Q: The target is the bacterial ribonuclease VapC: MTSGLLDTSVVIDWHDPAVVAALPDEMAISAITAAELAAGPLLATTPIEAAKRQARLQEVESRLEPIPFDGAAVRSYGLIVAAVVREGRNPRSRFANLLIAATAHANRLDLYSRNTEDFSGLQTLIRVVAV
The starting nanobody is: EVKLVESGGGLVQPGGSLRLSCAASGFTFGIAAMAWYRQTPGKQRDLVADISIVGVTFYGDSVKGRFTISRDNTKNTVYLQMNSLKPEDTAVYYCTAQTPGPNPYFVKKESWGQGTQVTVSS

Computed backbone of the complex, before any changes:
């Protein structure tokens, strides 16, 4: 049995057969992903895309409560930022992704992403699974 | 045990209609998201349509406007009305259910029925 935290890229595309095949047995989302999904319809450039994003948002809200960003996630974020800085990278350029990673770390979840390069350098702290 | 039993498949001429049904048991139907997938030989399964617990629907581009998913929570049944059928709709059609996980933060991976064959040919 596998459990994983899905980042926003996975949730957006979870009707794609390739994504479906790669999903864990049990899946959750972070509060950060929930916030990105909530903004999605407002940022769409066409009415068709806005409607598609609105339907996705409603689907997700009907299935899951997002994992809150709590004190444990705050402490995990400190470790995540330290790792990013040790690689000589600017943690502000990946702020949302680092918060998602902190949620995964705090909850001992593998992180599922379609953009694993966004989490490079964090391999000692979290396992990132390519979708 | 989750049990999904598809029915209503068969042979139909191009332009015809079929209605698929999926009878569900072994879980609380009203809290499950339901979907239809299809698979042609040698290809991966494709999402045809899904319907959330609150009735929000989604359709694959190739079936939009021709197929309608619906659910009847009093009969624990999900339906797929297929109109204006084309030969490319020929496939095995699978019903799926996605139920909540062990706590509110998780949802389980989809459970699958055994499928029903739809064949569109003259």

A: All structures and outcomes here are computed, reflecting the quality of a predicted interface with no experiment behind them.

Q: Numbering each chain sequentially, what does Phe58Val in the binder's CDR2 do in the first round?

A: The modelled interface improves, and this variant becomes the template, the design on which further substitutions are made. Neither phenylalanine nor the smaller valine holds a steady contact with the target at this stage, so the contacts do not explain the gain.

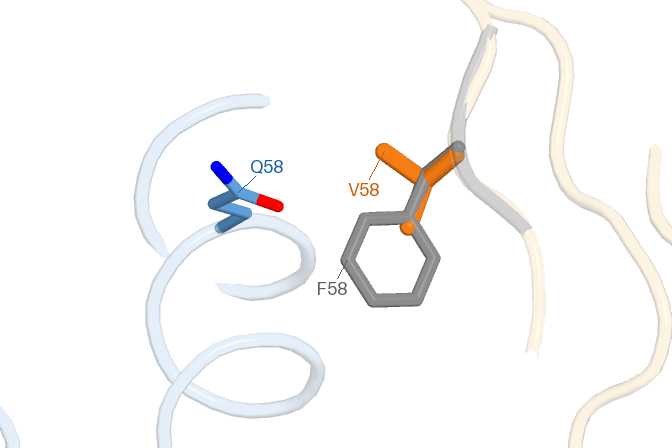
Phe58Val is shown with target Gln58, with the old side chain in gray, the new one in orange and the target in blue. In every panel, a dashed line is a polar contact in that particular model; some don't hold up in repeat predictions, and the text doesn't count them.

Q: What about Tyr105Phe/Phe106Ile/Val107Trp in CDR3?

A: Predicted binding is far weaker, so the template stays. In the template, binder Tyr105 lies along target Glu65, Pro66, Ile67 and Pro68, while Phe106 rests against target Glu26, Met27, Ala28 and Leu109. Binder Val107 touches target Leu64 and shares a backbone hydrogen bond with target Met27. The variant cannot be placed reliably. Reshaping three consecutive side chains may spoil a close fit, but none can be blamed alone.

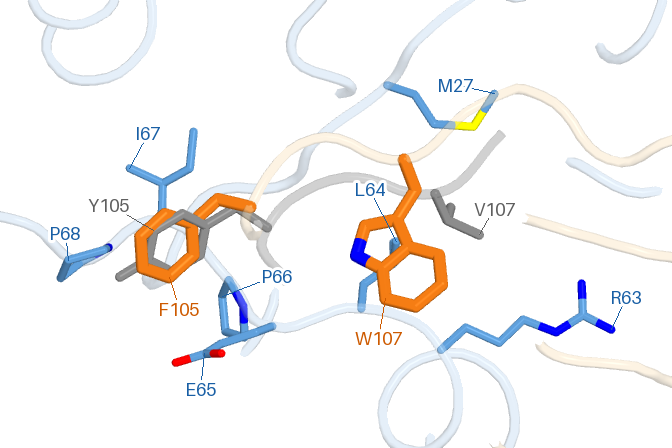
Tyr105Phe and Val107Trp appear with target Met27 and the stretch from Arg63 to Pro68.

Q: How does Pro104Asp/Phe106Asn/Lys108Arg fare?

A: It is strongly disfavored by the calculation and is dropped. Binder Pro104 normally sits against target Glu65, their backbones hydrogen bonded, whereas Lys108 only grazes target Asp25 to Met27. No dependable pose emerges for the variant. Plausibly, aspartate is unwelcome beside the acidic Glu65, and the small, polar asparagine cannot replace an aromatic ring.

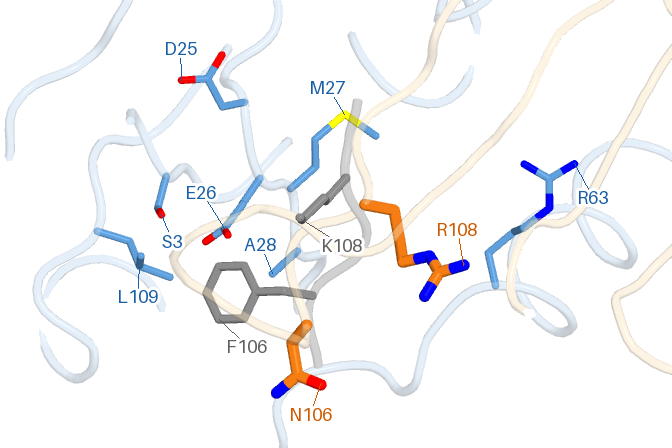
Phe106Asn and Lys108Arg are drawn with target residues including Asp25, Glu26, Met27, Ala28 and Leu109.

Q: And Pro104Leu/Phe106Ala, where both new residues are nonpolar?

A: This variant is predicted to bind much worse, and the template is kept. Alanine removes the ring that covers the target strand from Glu26 to Ala28, and leucine gives up proline's backbone rigidity next to target Glu65. Either could unsettle the loop, though without a trustworthy model of the complex that remains an inference.

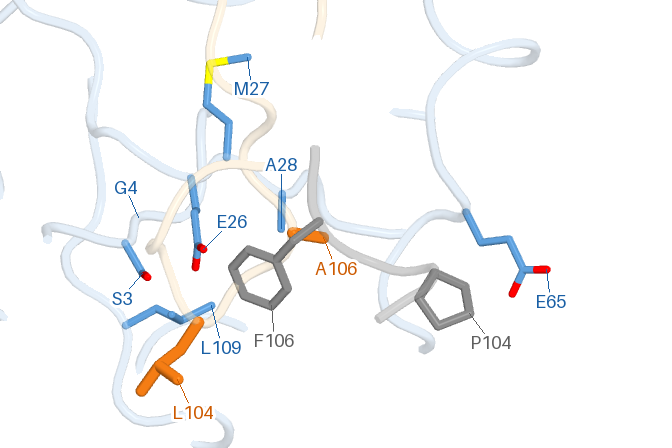
Pro104Leu and Phe106Ala are shown with target Ser3, Gly4, Glu26 to Ala28, Glu65 and Leu109.

Q: What happens with Tyr105His/Phe106Lys?

A: The modelled interface deteriorates sharply, and neither substitution is retained. Histidine offers less surface than tyrosine to the target's Glu65 to Pro68 loop. Lysine brings a flexible, charged chain to a position that faces the nonpolar Met27, Ala28 and Leu109 of the target. Lost packing is a reasonable guess, but the variant's placement is uncertain.

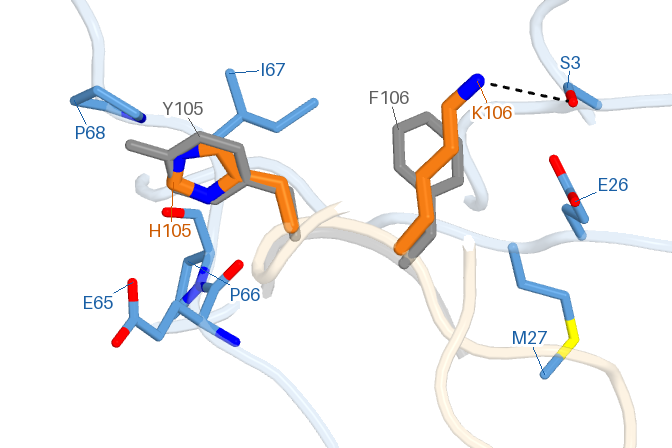
Tyr105His and Phe106Lys appear alongside target Ser3, Glu26, Met27 and Glu65 to Pro68.

Q: What does the round with Gln98Asp/Phe106Lys give?

A: It is computed to be highly unfavorable, leaving the template unchanged. Gln98, in the binder's CDR3, lies against target Arg63 and hydrogen bonds to it. Aspartate could in principle pair with that arginine, yet no convincing complex is predicted. Every setback so far replaces binder Phe106 with a nonaromatic residue, which suggests that the ring matters, although that change never comes alone.

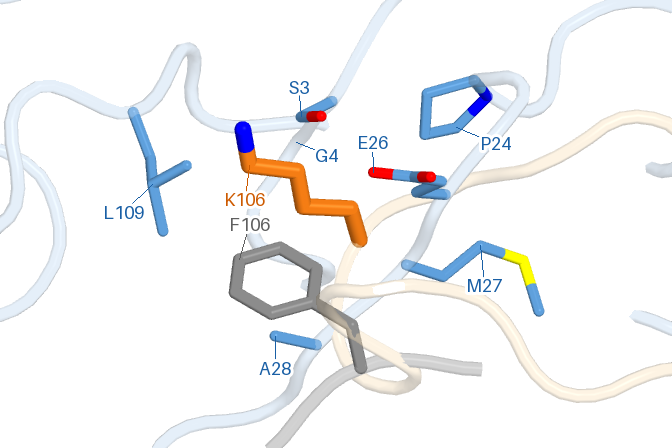
Phe106Lys is drawn with target Ser3, Gly4, Pro24, Glu26 to Ala28 and Leu109.

Q: How about Ile53Ser/Thr99Glu/Phe106Trp?

A: Predicted binding is stronger, and all three substitutions enter the template. Tryptophan keeps phenylalanine's contacts with target Glu26, Met27, Ala28 and Leu109, and its larger ring system also reaches Ser3 and Gly4. Binder positions 53 in CDR2 and 99 in CDR3 have no lasting target contact before or after. Elsewhere, binder Glu110 gains a hydrogen bond to target His15, and binder Pro102 eases off target Glu26. The wider aromatic surface is a tempting explanation, but this round does not isolate it.

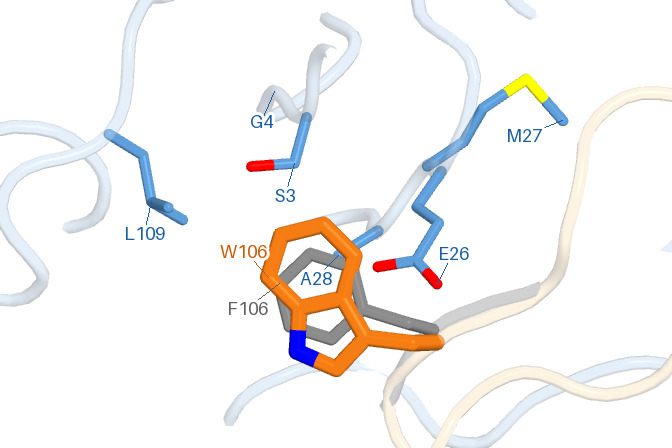
Phe106Trp is shown among target Ser3, Gly4, Glu26, Met27, Ala28 and Leu109.

Q: What is the effect of Pro102Ala/Val107Asn?

A: The pair is heavily disfavored by the calculation and is set aside. Binder Pro102 only brushes target Glu26, but Val107 nestles against target Met27 and Leu64 while bonding to the Met27 backbone. A polar asparagine probably suits those greasy neighbors poorly. The variant has no reliable pose, however, and losing the proline may also loosen CDR3.

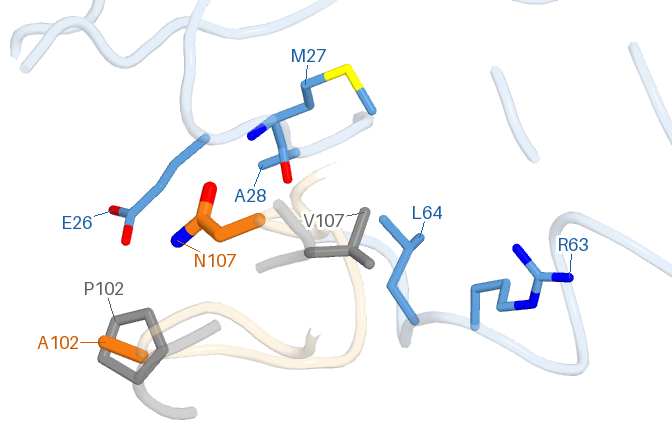
Pro102Ala and Val107Asn appear with target Glu26 to Ala28, Arg63 and Leu64.

Q: And Pro104Ala/Tyr105Phe/Lys108Gln?

A: Predicted binding is much weaker, so the template stands. The substitutions remove the proline ring beside target Glu65, the hydroxyl of the tyrosine lying along Glu65 to Pro68, and a positive charge near target Asp25 and Glu26. Each looks modest, yet together they leave the binder without a well-defined placement. A floppier loop or poorer charge matching could contribute.

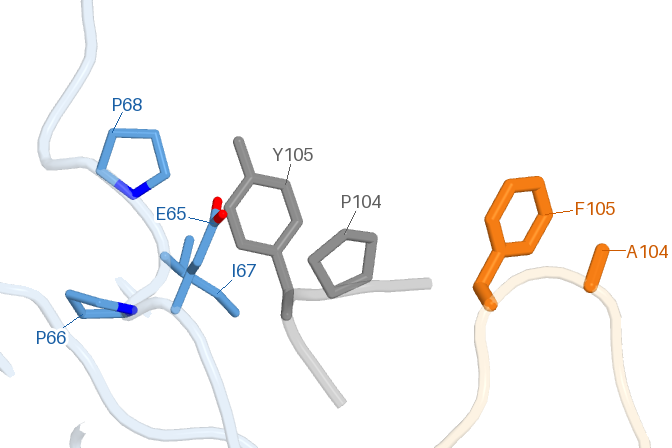
Pro104Ala and Tyr105Phe are drawn with target Glu65, Pro66, Ile67 and Pro68.

Q: Where does Val107Tyr/Lys109Leu lead?

A: The modelled interface deteriorates severely, and the pair is discarded. In the template, binder Lys109 lies against target Leu23, Asp25 and Met27, with hydrogen bonds to the backbones of Leu23 and Asp25. Leucine lacks its charged tip, and tyrosine may be too bulky for valine's place by target Met27 and Leu64. The predicted complex is too uncertain to distinguish these possibilities.

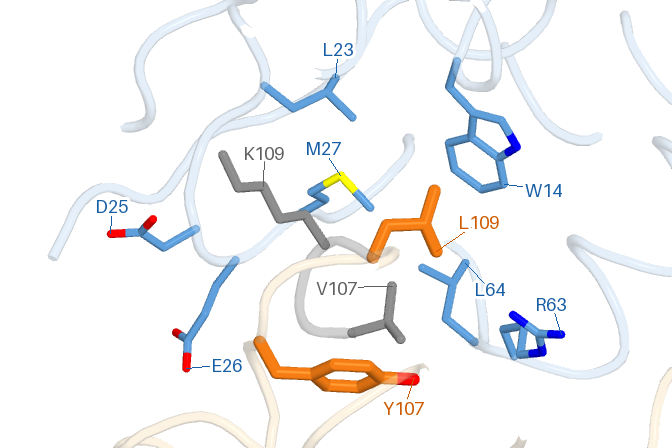
Val107Tyr and Lys109Leu are shown with target residues including Leu23, Asp25, Met27 and Leu64.

Q: What comes of Thr57Ile/Glu110Ile?

A: This variant is predicted to bind far better and becomes the template. Glu110 in the binder's CDR3 has mixed surroundings: a hydrogen bond to target His15 and a salt bridge with Arg63, but also the like charge of target Glu59 nearby. Isoleucine trades all that for nonpolar contact with target Val20. Position 57 in CDR2 makes no steady contact with either side chain.

The wider interface shifts too. Binder framework residues Gln44 and Leu47 now meet target Pro17 and His15, respectively, while binder Asp50 comes close to the like-charged Glu59. Binder Tyr37 stops packing against His15, Trp106 leaves target Gly4, and Lys109 loses its bond to target Leu23. Added nonpolar packing may outweigh the lost polar bonds, but the credit belongs to the two substitutions jointly.

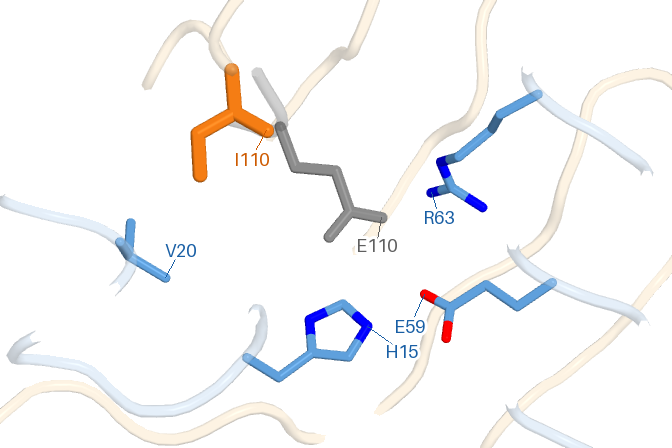
Glu110Ile appears with target His15, Val20, Glu59 and Arg63.

Q: What does Pro104Arg do on its own?

A: Predicted binding is weaker, so proline stays. Arginine preserves the packing and backbone hydrogen bond with target Glu65 and even adds a salt bridge to it. Meanwhile, the bridge between binder framework Asp61 and target Lys52 disappears. The new ion pair apparently fails to repay that loss, or the loss of proline's rigidity.

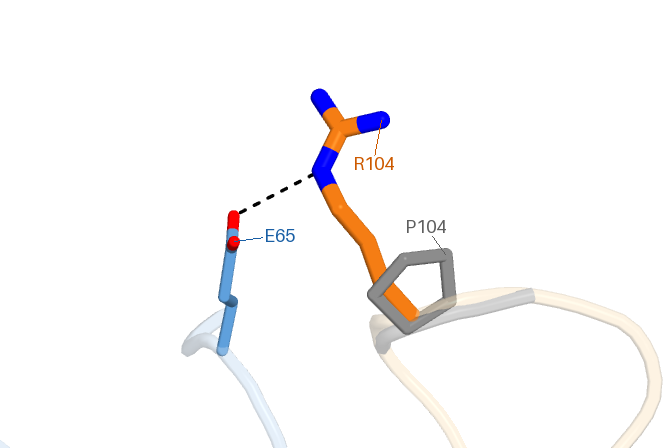
Pro104Arg is drawn beside target Glu65.

Q: How does the binder respond to Lys109Arg?

A: It is predicted to bind far worse, and lysine is retained. Arginine keeps the positive charge and the backbone hydrogen bond with target Asp25, but loses lysine's packing against target Pro24 and Asp25. Binder Asp61 again parts from target Lys52. New contacts from binder Tyr37, Gln44 and Val107 to target Val20, Ala18 and Arg63, respectively, do not compensate. Charge alone seems insufficient here.

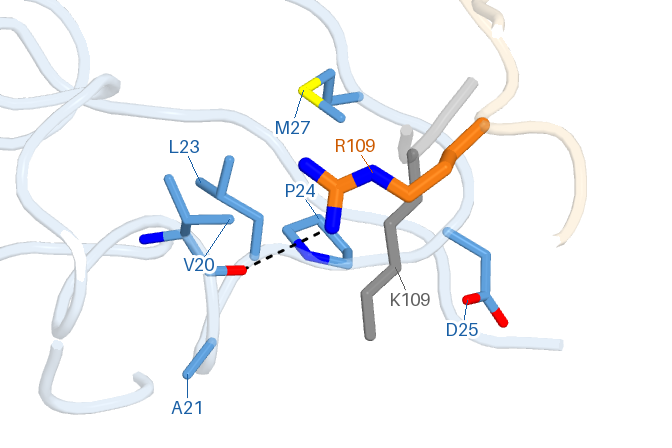
Lys109Arg is shown with target Val20, Ala21, Leu23 to Asp25 and Met27.

Q: And Lys109Phe at the same position?

A: It is computed to be very unfavorable as well, and the template holds. The backbone bond to target Asp25 survives, but the packing against Pro24 and Asp25 goes, as does the bridge from binder Asp61 to target Lys52. Binder Lys108 picks up contact with target Glu26. Since both a charged and an aromatic replacement fall short, lysine's slender, flexible chain may be what fits.

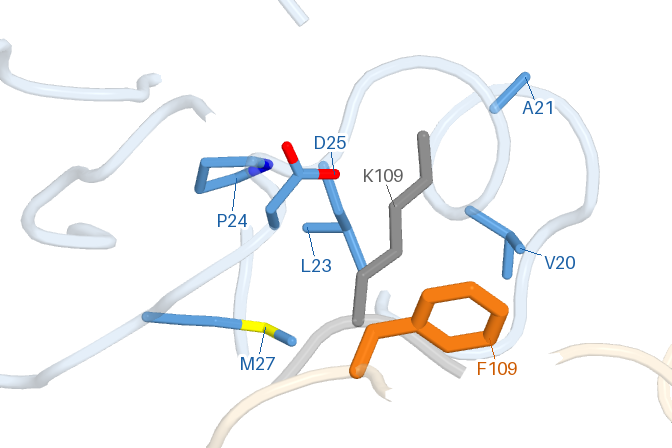
Lys109Phe appears with target Val20, Ala21, Leu23 to Asp25 and Met27.

Q: What about Val56Gly/Tyr105Asp/Lys109Glu?

A: The modelled interface deteriorates greatly, and none of the three carries forward. Glycine removes the CDR2 side chain that touches Gln58 and Ser62 on a target helix. The other two put negative charges at binder positions that face target Glu65 and Asp25. Repulsion and lost packing are both plausible, though there is no credible pose in which to check them.

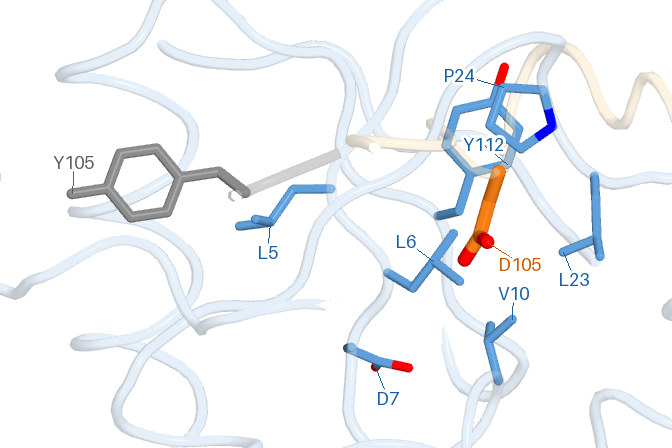
Tyr105Asp is drawn with target Leu5, Leu6, Asp7, Val10, Leu23, Pro24 and Tyr112.

Q: How does Pro102Leu/Tyr105Phe turn out?

A: Predicted binding is about the same, so the template is not replaced. Phenylalanine covers target Glu65 to Pro68 just as tyrosine does, and leucine gives up only a glancing contact with target Glu26. The tyrosine hydroxyl therefore looks dispensable. This suggests that the earlier variants containing Tyr105Phe suffer mainly from their other substitutions, or from the combination.

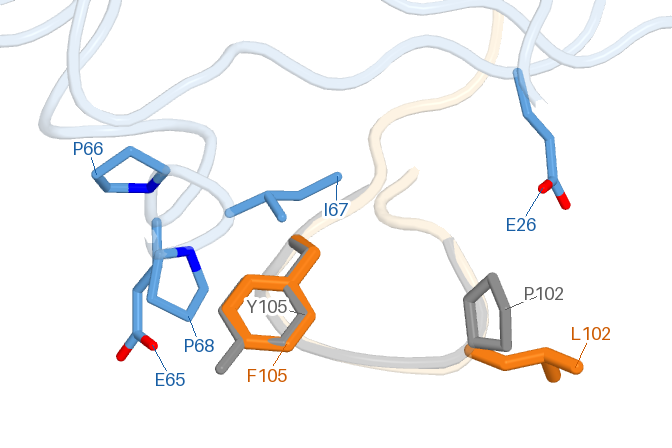
Pro102Leu and Tyr105Phe are shown with target Glu26 and Glu65 to Pro68.

Q: What happens with Trp106Phe, which restores the starting residue?

A: The modelled interface is of essentially unchanged quality, and the template keeps tryptophan. Phenylalanine loses target Ser3 but holds Glu26, Met27, Ala28 and Leu109, while binder Pro102 settles back against Glu26. Either ring seems to serve in this setting, which cautions against crediting tryptophan alone for the gain from Ile53Ser/Thr99Glu/Phe106Trp.

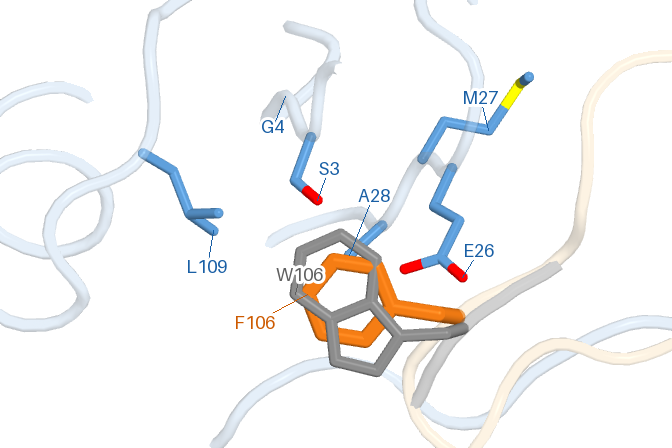
Trp106Phe appears among target Ser3, Gly4, Glu26 to Ala28 and Leu109.

Q: Which design comes out best overall?

A: The template carrying Ile53Ser/Thr57Ile/Phe58Val/Thr99Glu/Phe106Trp/Glu110Ile has a confidently modelled interface and is predicted to bind far better than the start. Its sequence is: EVKLVESGGGLVQPGGSLRLSCAASGFTFGIAAMAWYRQTPGKQRDLVADISSVGVIVYGDSVKGRFTISRDNTKNTVYLQMNSLKPEDTAVYYCTAQEPGPNPYWVKKISWGQGTQVTVSS

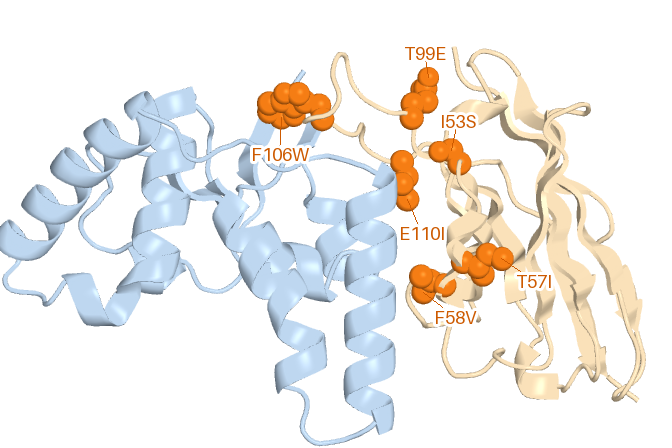
The whole complex shows the target in pale blue and the binder in pale orange, with side chains that differ from the start as orange spheres.

Q: So what does this target want from a binder?

A: The predictions favor a CDR3 whose backbone bonds to target Glu65, Met27 and Asp25 through binder positions 104, 107 and 109. Along that stretch they prefer proline at 104, tyrosine or phenylalanine at 105, tryptophan or phenylalanine at 106, a compact nonpolar valine at 107, and lysine at 109. Single substitutions support the proline and lysine, while the need for the rings and the valine is inferred from combined changes. Isoleucine at 110, against target Val20, is favored together with isoleucine at 57.

Other binder residues complete the modelled site. Val56 and Val58 rest on the target helix bearing Gln58, Glu59 and Ser62, while Asp50 and Gln98 engage target Arg63. Framework Tyr37, Gln44 and Leu47 cover target His15 and Pro17, and Asp61 pairs with target Lys52.

The calculations argue against nonaromatic residues at binder position 106, polar or bulky ones at 107, and acids facing target Asp25 or Glu65. They also disfavor giving up the binder's Pro104 or Lys109, even for a residue that adds a salt bridge or keeps the charge.